# Fitting a minibinder to a clostridial LysR substrate-binding domain

This site posed a mixed chemical problem: a binder had to cover a greasy surface, satisfy the backbone of a β-strand and accommodate polar loops flanked by arginines. The target was a LysR substrate-binding domain-containing protein from Clostridia.

Target sequence: MDLALIEGQAKHPNLIQEDLFQDELVLIIHPEHRWAGRREITPEELREEPLILREEGSGTRQITEAGLRKAGLELSTLKVVMELGSTQAIKEAVEAGLGVAIISRLAIKKEIRYNLLREVRLQGIDFRRTFHIAYNRHKFRSAAAEAFLAFLLSTNF

Starting binder: RRRRELSLRVRLPPPGAGARERILAAAFRFFILNLDDFSSADSPVVLVVEASPDDNVLDLKLESQ

The predicted pose of the binder on its target:
């Protein structure tokens, strides 16, 4: 292993760990949805719309559920209309107007650029997670691995 | 319960005209788009760069811990 990109903290004391970027889950909606002009909505407003979720056990679903619970909102009280097993399927369902969903902002950059989706934030809910690079300072790495490390460190996420 | 992994092998082009950067960005985006298939609150996801005998090959493996 030449290097690793890790969500959360590395558990190995011999590894250098550096913060690389932060991801955030956001609410995605159809571009013509009534919320399209808003920067954020309240958790209570989320009850008003059909909700599309990832399957149980997915990281997105677990972060979503934890964040909503901290805001006093249980998934069992929401209008869940679909559970889908891939991020691409969720994006397609929201683009078709079947509901709203919560997924990683990094996963929708193209759809935002081409106006296929809009993002909205949930007021007062922290959906952030940090990714780190972990590597051994003294271990030799291939030229390809060094190029990838340099790319990651120079990229503005 | 079942351990999941996804492997990607990328051959880097020569430097120049931004071709390397685009390939590396695409490889990274492939990881991001597949991230949630592997992560959970209790099992953080790792993208591992494995050693390769070819200095121009990037071997990537996405796995949950």
């Amino acid at each position: 292993m030449d290097l690793a990109l890790i969500e959360g903290q590395a558990k190995h004391p011999n590894l250098i760990q550096e913060d690389l970027f932060q991801d955030e889950l956001v609410l995605i909606i159809h571009p013509e949805h009534r919320w399209a002009g808003r920067r954020e909505i309240t958790p209570e407003e989320l009850r008003e719309e059909p909700l599309i979720l990832r399957e149980e056990g997915s990281g997105t679903r677990q972060i979503t559920e934890a964040g909503l619970r901290k805001a006093g909102l249980e998934l069992s009280t929401l209008k869940v209309v679909m559970e889908l097993g891939s991020t691409q399927a969720i994006k397609e369902a929201v683009e078709a107007g079947l509901g709203v969903a919560i997924i990683s902002r990094l996963a929708i950059k193209k759809e935002i650029r081409y106006n296929l989706l809009r993002e909205v934030r949930l007021q007062g809910i922290d959906f952030r997670r940090t990714f780190h690079i972990a590597y051994n300072r003294h271990k030799f790495r291939s030229a390809a691995a060094e190029a990838f490390l340099a790319f990651l460190l120079s990229t503005n996420f | 319960r079942r351990r999941r992994e996804l492997s990607l092998r990328v051959r880097l082009p020569p430097p120049g005209a931004g071709a390397r950067e685009r390939i590396l960005a695409a490889a990274f985006r492939f990881f991001i788009l597949n991230l949630d298939d592997f992560s959970s609150a209790d099992s953080p996801v790792v993208l591992v760069v494995e050693a390769s005998p070819d200095d121009n090959v990037l071997d990537l493996k996405l796995e949950s811990q």

The 65-residue binder laid a helix across the site and paired a strand with the target's. Each mutant was built on the current lead, initially this starting design, and its mutations were carried forward only where stated. Nothing was made or assayed; all structures and outcomes were computed.

## E21K/F28L

On the binder's helix, E21 grazed target F151, while F28 nestled among target L5, F21, F151, L152 and F157. The mutant was predicted to bind about as well as the current lead. K21 leaned on F151, and L28 retained F151, L152 and F157, apparently enough hydrophobic coverage.

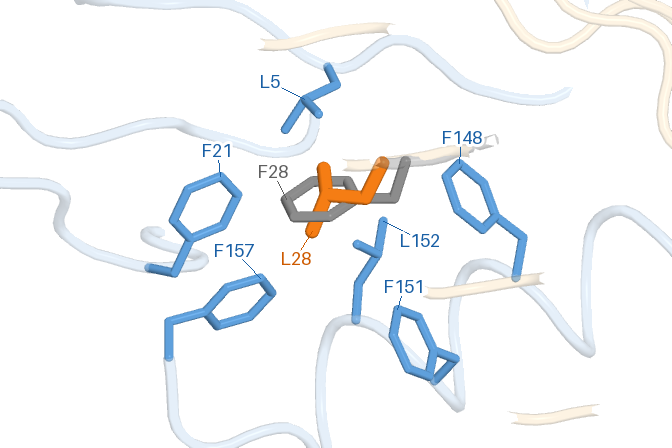
F28L near target L5, F21, F151, L152 and F157, with the old side chain gray, the new one orange and target residues blue. These views use one predicted model apiece and draw its polar contacts as dashes; only those that persist from model to model count as bonds in the text.

## A41L

Binder loop residue A41 hydrogen-bonded to target Q62 through its backbone. The mutant was expected to bind about as avidly as the current lead. That bond persisted, and the larger side chain found no new partner.

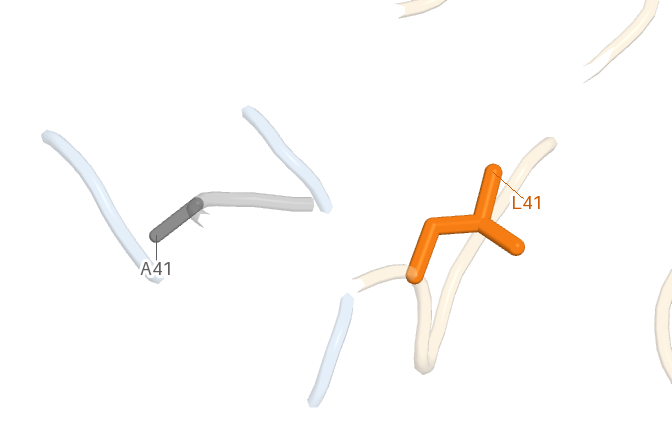
A41L, with the old binder overlaid on the new pose and no target residue near enough to draw.

## L12K/F28Y/L33M/P44G

In the binder's loops, L12 touched target A144 and P44 brushed target E7. On its helix, F28 occupied the hydrophobic pocket and L33 met target A107. Per the model, these mutations probably lowered affinity sharply. No reliable pose emerged. Adding charge and a hydroxyl at nonpolar contacts may have hurt, but no mutation was isolated.

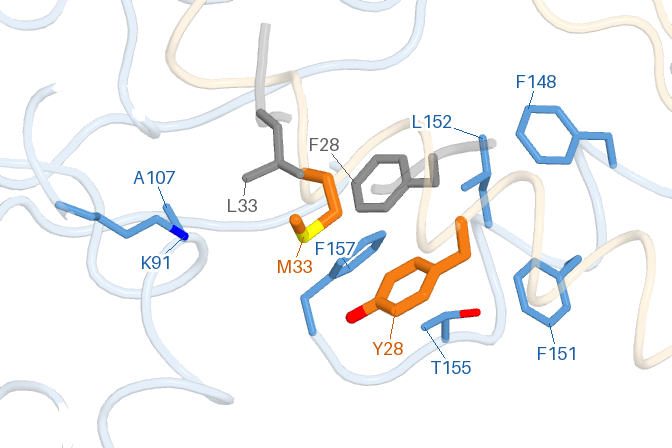
F28Y and L33M near target A107, F151, L152 and F157.

## L24E/L60A

Binder helix residue L24 covered target A147, F148 and F151, and strand residue L60 also met F148. The pair weakened predicted binding. E24 only skimmed A147, A60 made no lasting contact, and the pose shifted, probably because both mutations stripped hydrophobic cover from F148.

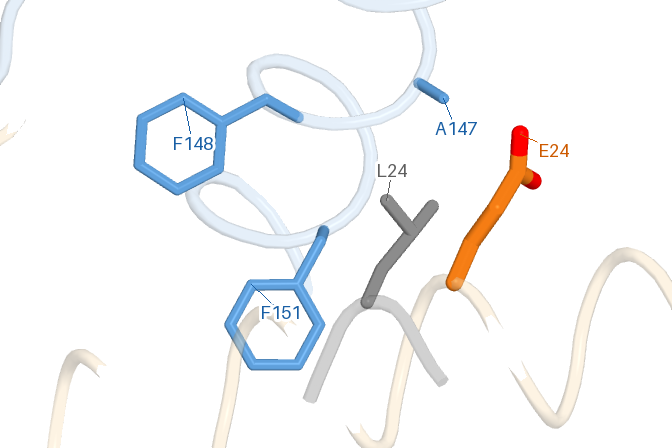
L24E beside target A147, F148 and F151.

## A25L

A25, on the binder's helix, rested against target F151. A25L yielded a modelled binder roughly equivalent to the current lead. Leucine kept that contact amid gains and losses elsewhere, suggesting room for bulk but little reward.

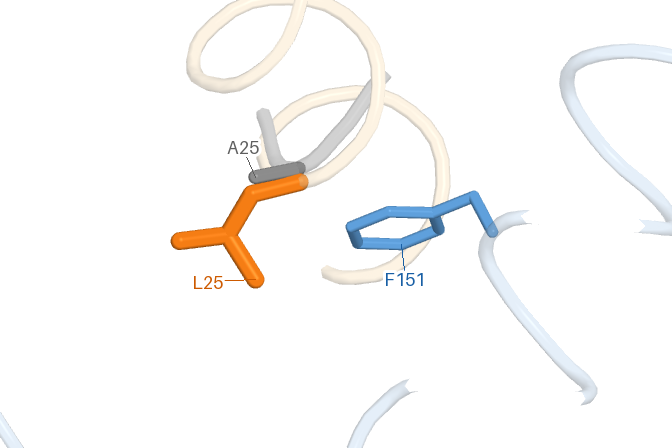
A25L beside target F151.

## V48A

Binder strand residue V48 lay against target M1. The mutant was expected to hold on about as well as the current lead. Alanine still reached M1, so valine's branching seemed dispensable, although binder V46 lost target I6.

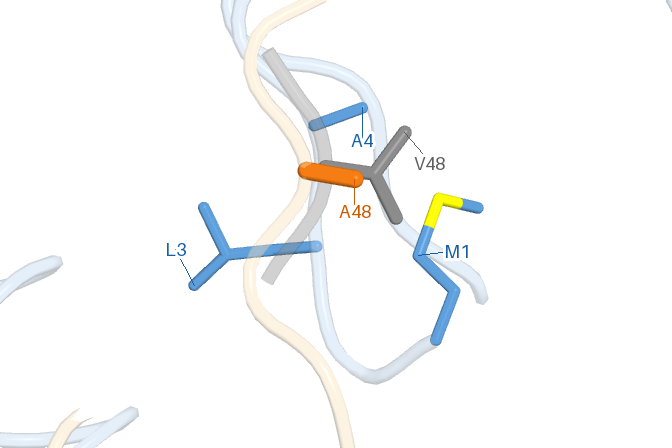
V48A near target M1, L3 and A4.

## L24A/L58I

Binder L24 spanned target A147, F148 and F151, while strand residue L58 touched target A144 and F148. According to the model, affinity probably fell. The pose was uncertain. Shortening L24 plausibly removed useful packing, consistent with L24E/L60A, but L58I could also have contributed.

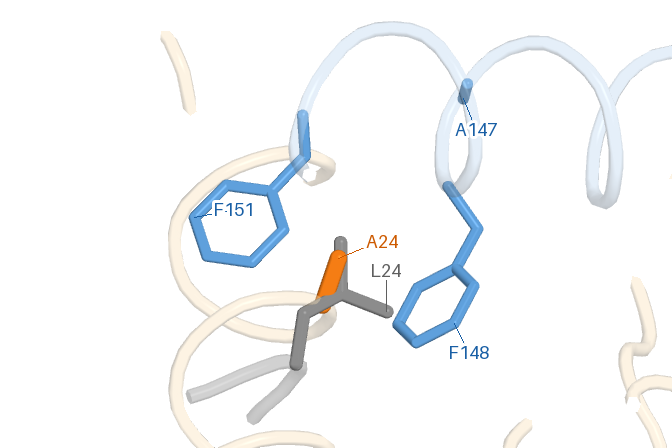
L24A beside target A147, F148 and F151.

## D55K/L58I

Binder loop residue D55 hydrogen-bonded to the backbone of target A143 and A144, next to where binder L58 met A144 and F148. These mutations weakened computed binding. I58 kept its partners, whereas K55 retained only the backbone bond to A144. Aspartate probably suited the partial positive charge at the start of this target helix, though L58I was again a possible culprit.

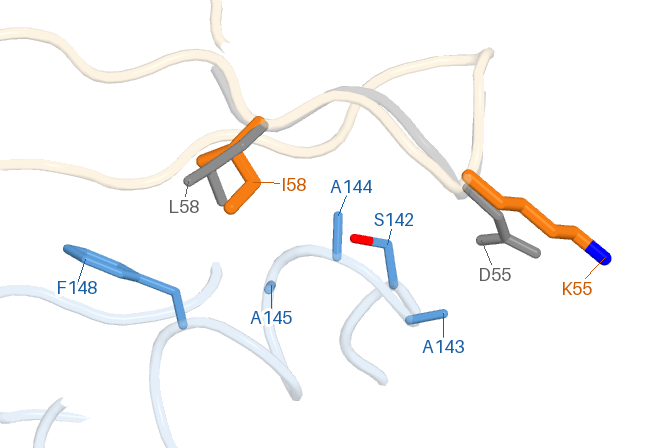
D55K and L58I near target A143, A144 and F148.

## L35F

L35, late in the binder's helix, contacted target F131. L35F yielded a tighter predicted binder and became the current lead. The ring reached target E7 as well as F131, probably filling the space better. Nearby, binder D37 gained contacts with target S86 and T87, although some hydrogen bonds elsewhere were lost.

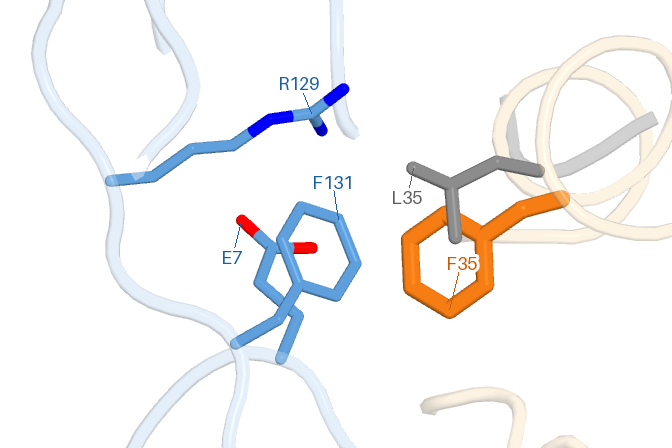
L35F among target E7, R129 and F131.

## E21P/F28M/D36S/L47Y

Binder E21 touched target F151, F28 sat in its pocket, D36 formed a salt bridge with target R129, and strand residue L47 met target L5 and F148. The mutant was expected to bind far less avidly than the current lead. It had no dependable pose. Proline in a helix, a deleted charge and a crowded tyrosine were all plausible causes.

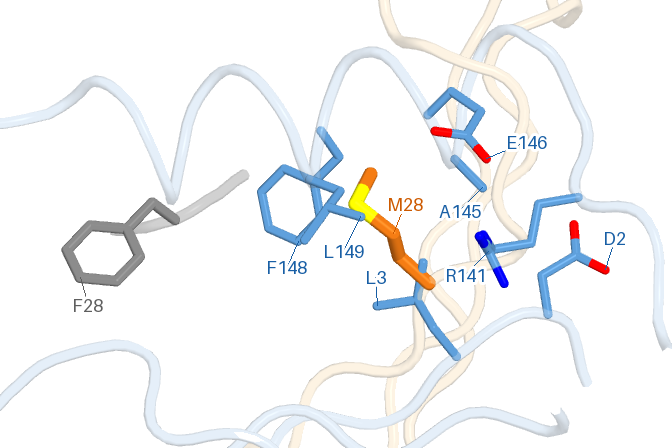
F28M, with the mutant overlaid on the earlier design's pose and target L3, A145, F148 and L149 among the residues drawn.

## R20S/R29M/V49L/L58N

On the binder's helix, R20 grazed target A147 and R29 sat near the like-charged target K91. Binder V49 paired with the target's strand and, with L58, covered target F148. Per the model, affinity probably dropped steeply. The binder could not be placed reliably; disturbed packing around F148 was one possible explanation.

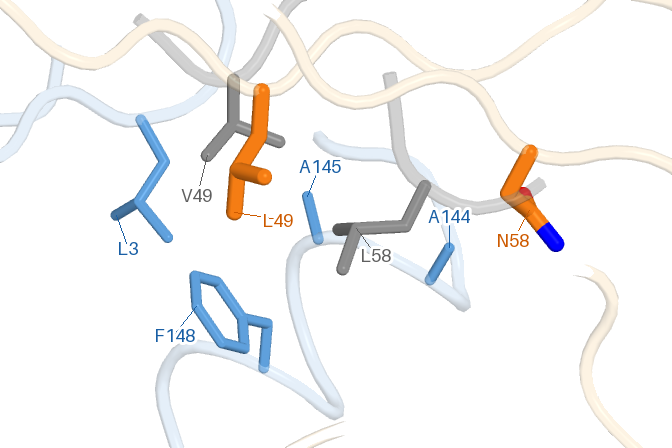
V49L and L58N near target L3, A144, A145 and F148.

## F35W/S39T/S40T/S64P

Binder F35 contacted target E7 and F131. In the following loop, S39 shared a backbone bond with target G59 and S40 skimmed target G57 to G59, while strand residue S64 had no steady partner. The combination improved predicted binding and became the current lead.

W35 added target L5 and I6 and hydrogen-bonded to E7, while binder F31 gave up L5 and F131. The threonines touched only lightly, and P64 stayed unengaged. The broad indole was the likeliest contributor, although it was not tested alone.

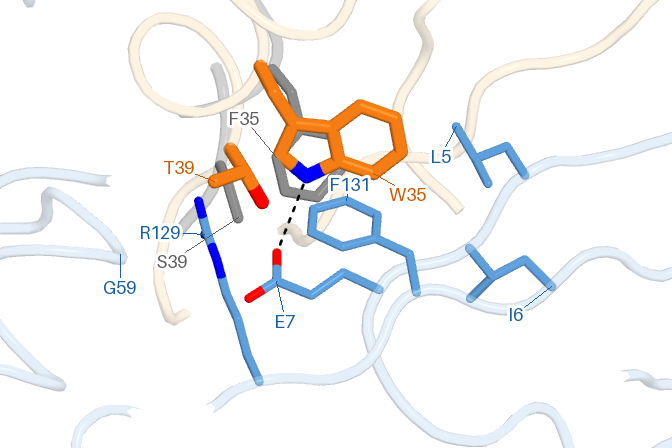
F35W and S39T near target L5, I6, E7, G59 and F131.

## T40E

Binder T40 brushed target G57 and G59. T40E gave a binder predicted to be on par with the current lead. Glutamate also made only glancing contacts, which probably explained the tolerance.

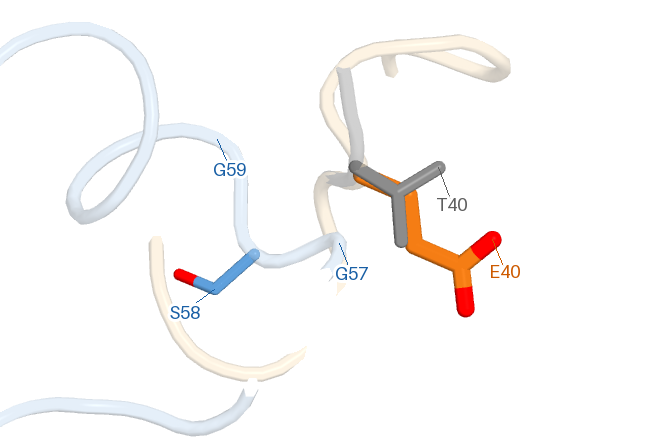
T40E beside target G57, S58 and G59.

## V48E/E50R

Binder V48 touched target M1, and loop residue E50 had no stable contact. The mutant was expected to bind more avidly and became the current lead. E48 still met M1 and R50 remained free, so local contacts did not explain the gain. Farther away, binder R2 gained a salt bridge with target E55, and T39 engaged target G59 more closely.

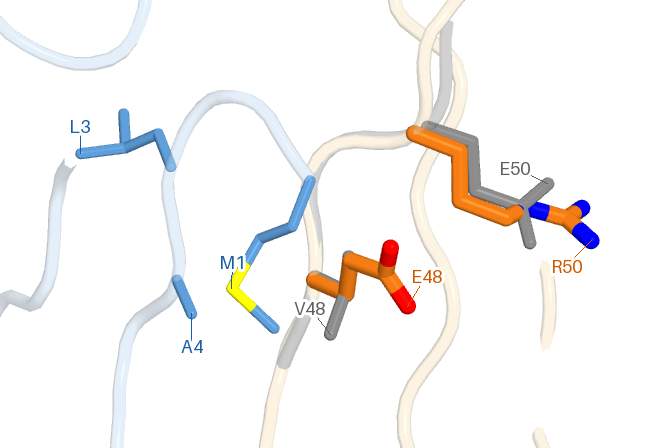
V48E and E50R with target M1, L3 and A4.

## L47V

Binder L47 paired with the backbone of target L5 and pressed its side chain against L5 and F148. In the model, L47V probably cut affinity severely. The backbone bond survived but both side-chain contacts vanished, suggesting that valine was too short despite being a good strand former.

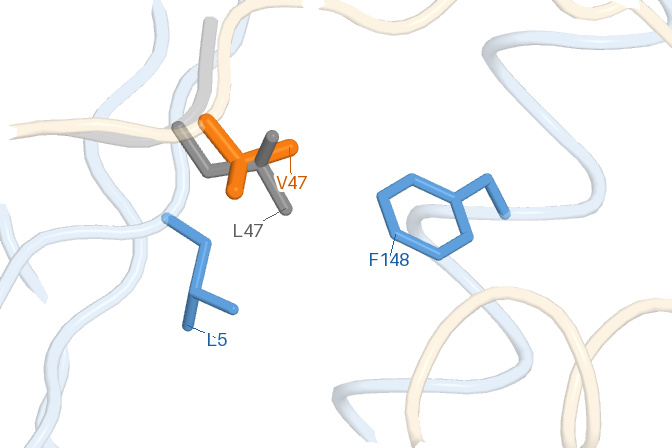
L47V beside target L5 and F148.

## E21R/D37N

Binder E21 rested on target F151. At the helix's far end, D37 formed a salt bridge with target R54, touched S86 and hydrogen-bonded to T87. The mutations weakened predicted binding. N37 lost the salt bridge and the bond to T87's side chain, which probably outweighed R21's new hydrogen bonds to target S154 and T155.

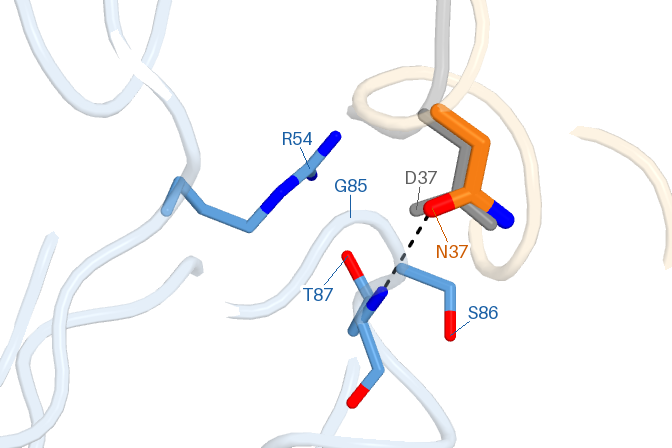
D37N near target R54, S86 and T87.

## A41P

Binder A41 now lay against target Q62. A41P yielded a looser modelled binder. Proline added contacts with target G57 and S58, but the bridge from binder R2 to target E55 disappeared. Since leucine had been tolerated here earlier, backbone restriction seemed a likelier cause than bulk.

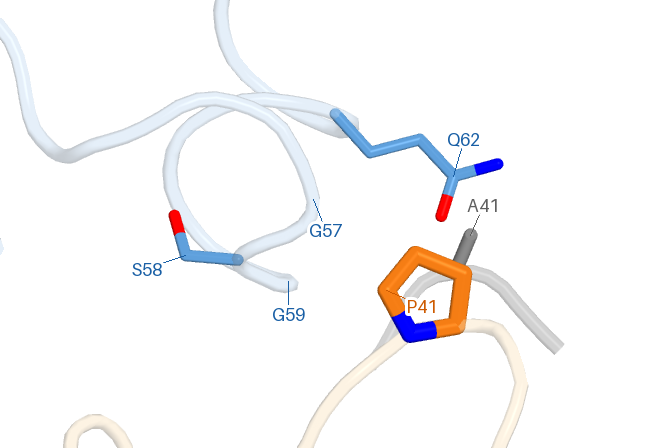
A41P near target G57, S58 and Q62.

## W35D/D37Q/T39N/L58W

Binder W35 covered target L5, I6, E7 and F131, D37 paired with target R54, T39 bonded to target G59 and T60, and L58 met target A144 and F148. The mutant was expected to bind much less avidly than the current lead. No trustworthy pose remained. Losing the indole and salt bridge while crowding position 58 could all have contributed.

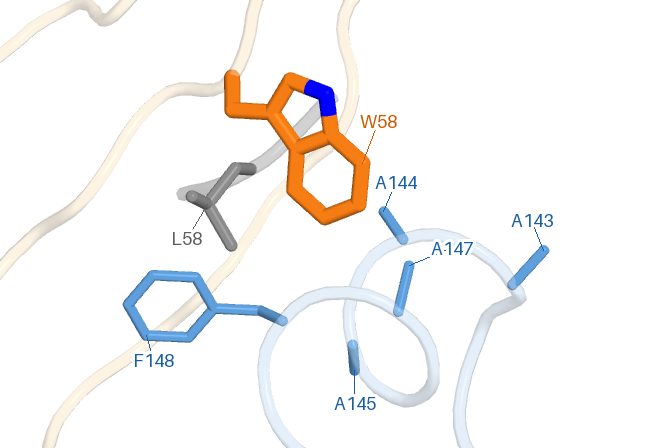
L58W near target A144, A147 and F148.

## W35R

Here binder W35, lying across target L5, I6, E7 and F131, changed alone. Per the model, this probably lowered affinity greatly. Arginine kept F131 and bonded to target D23 and S104, but abandoned L5, I6 and E7. It also approached target R129, whose salt bridge with binder D36 broke. Lost packing and repulsion likely outweighed the new polar bonds.

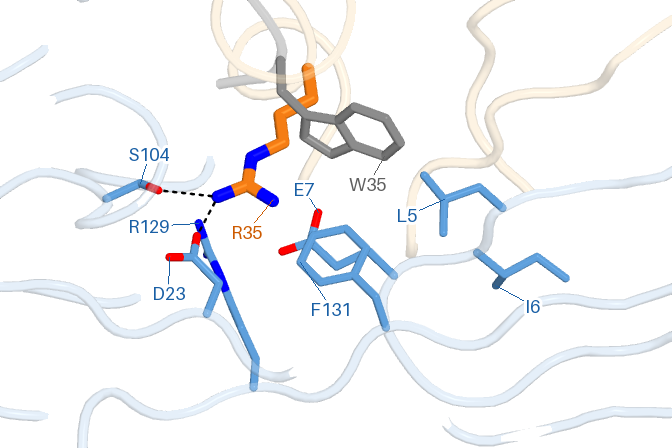
W35R among target L5, E7, D23, S104, R129 and F131.

## What the predictions favored

The best design carried L35W/S39T/S40T/V48E/E50R/S64P and was predicted to bind far better than the start, with a confidently modelled interface.

Final binder: RRRRELSLRVRLPPPGAGARERILAAAFRFFILNWDDFTTADSPVVLEVRASPDDNVLDLKLEPQ

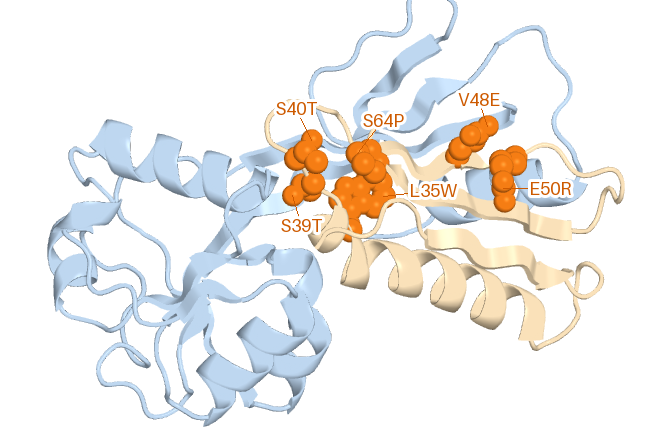
The final complex, with the target pale blue, the binder pale orange and side chains changed from the start as orange spheres.

The predictions favored a large aromatic at binder position 35, against target E7 and F131, and leucine's reach at 47, against target L5 and F148. Single mutations supported both. Combined mutations suggested keeping hydrophobic residues at binder positions 24, 28, 49, 58 and 60, around target F148 and F151, alongside the backbone pairing of the binder's strand.

At the polar edges, they appeared to favor binder aspartates: D37 for target R54 and T87, D36 for target R129, and D55 for the start of the target helix at A143. Binder positions 25, 40 and 48 tolerated change, and E48 with R50 helped for unclear reasons. The models argued against charge at 35, shortening 47, proline at 41 and, less directly, small or polar replacements in the hydrophobic cluster.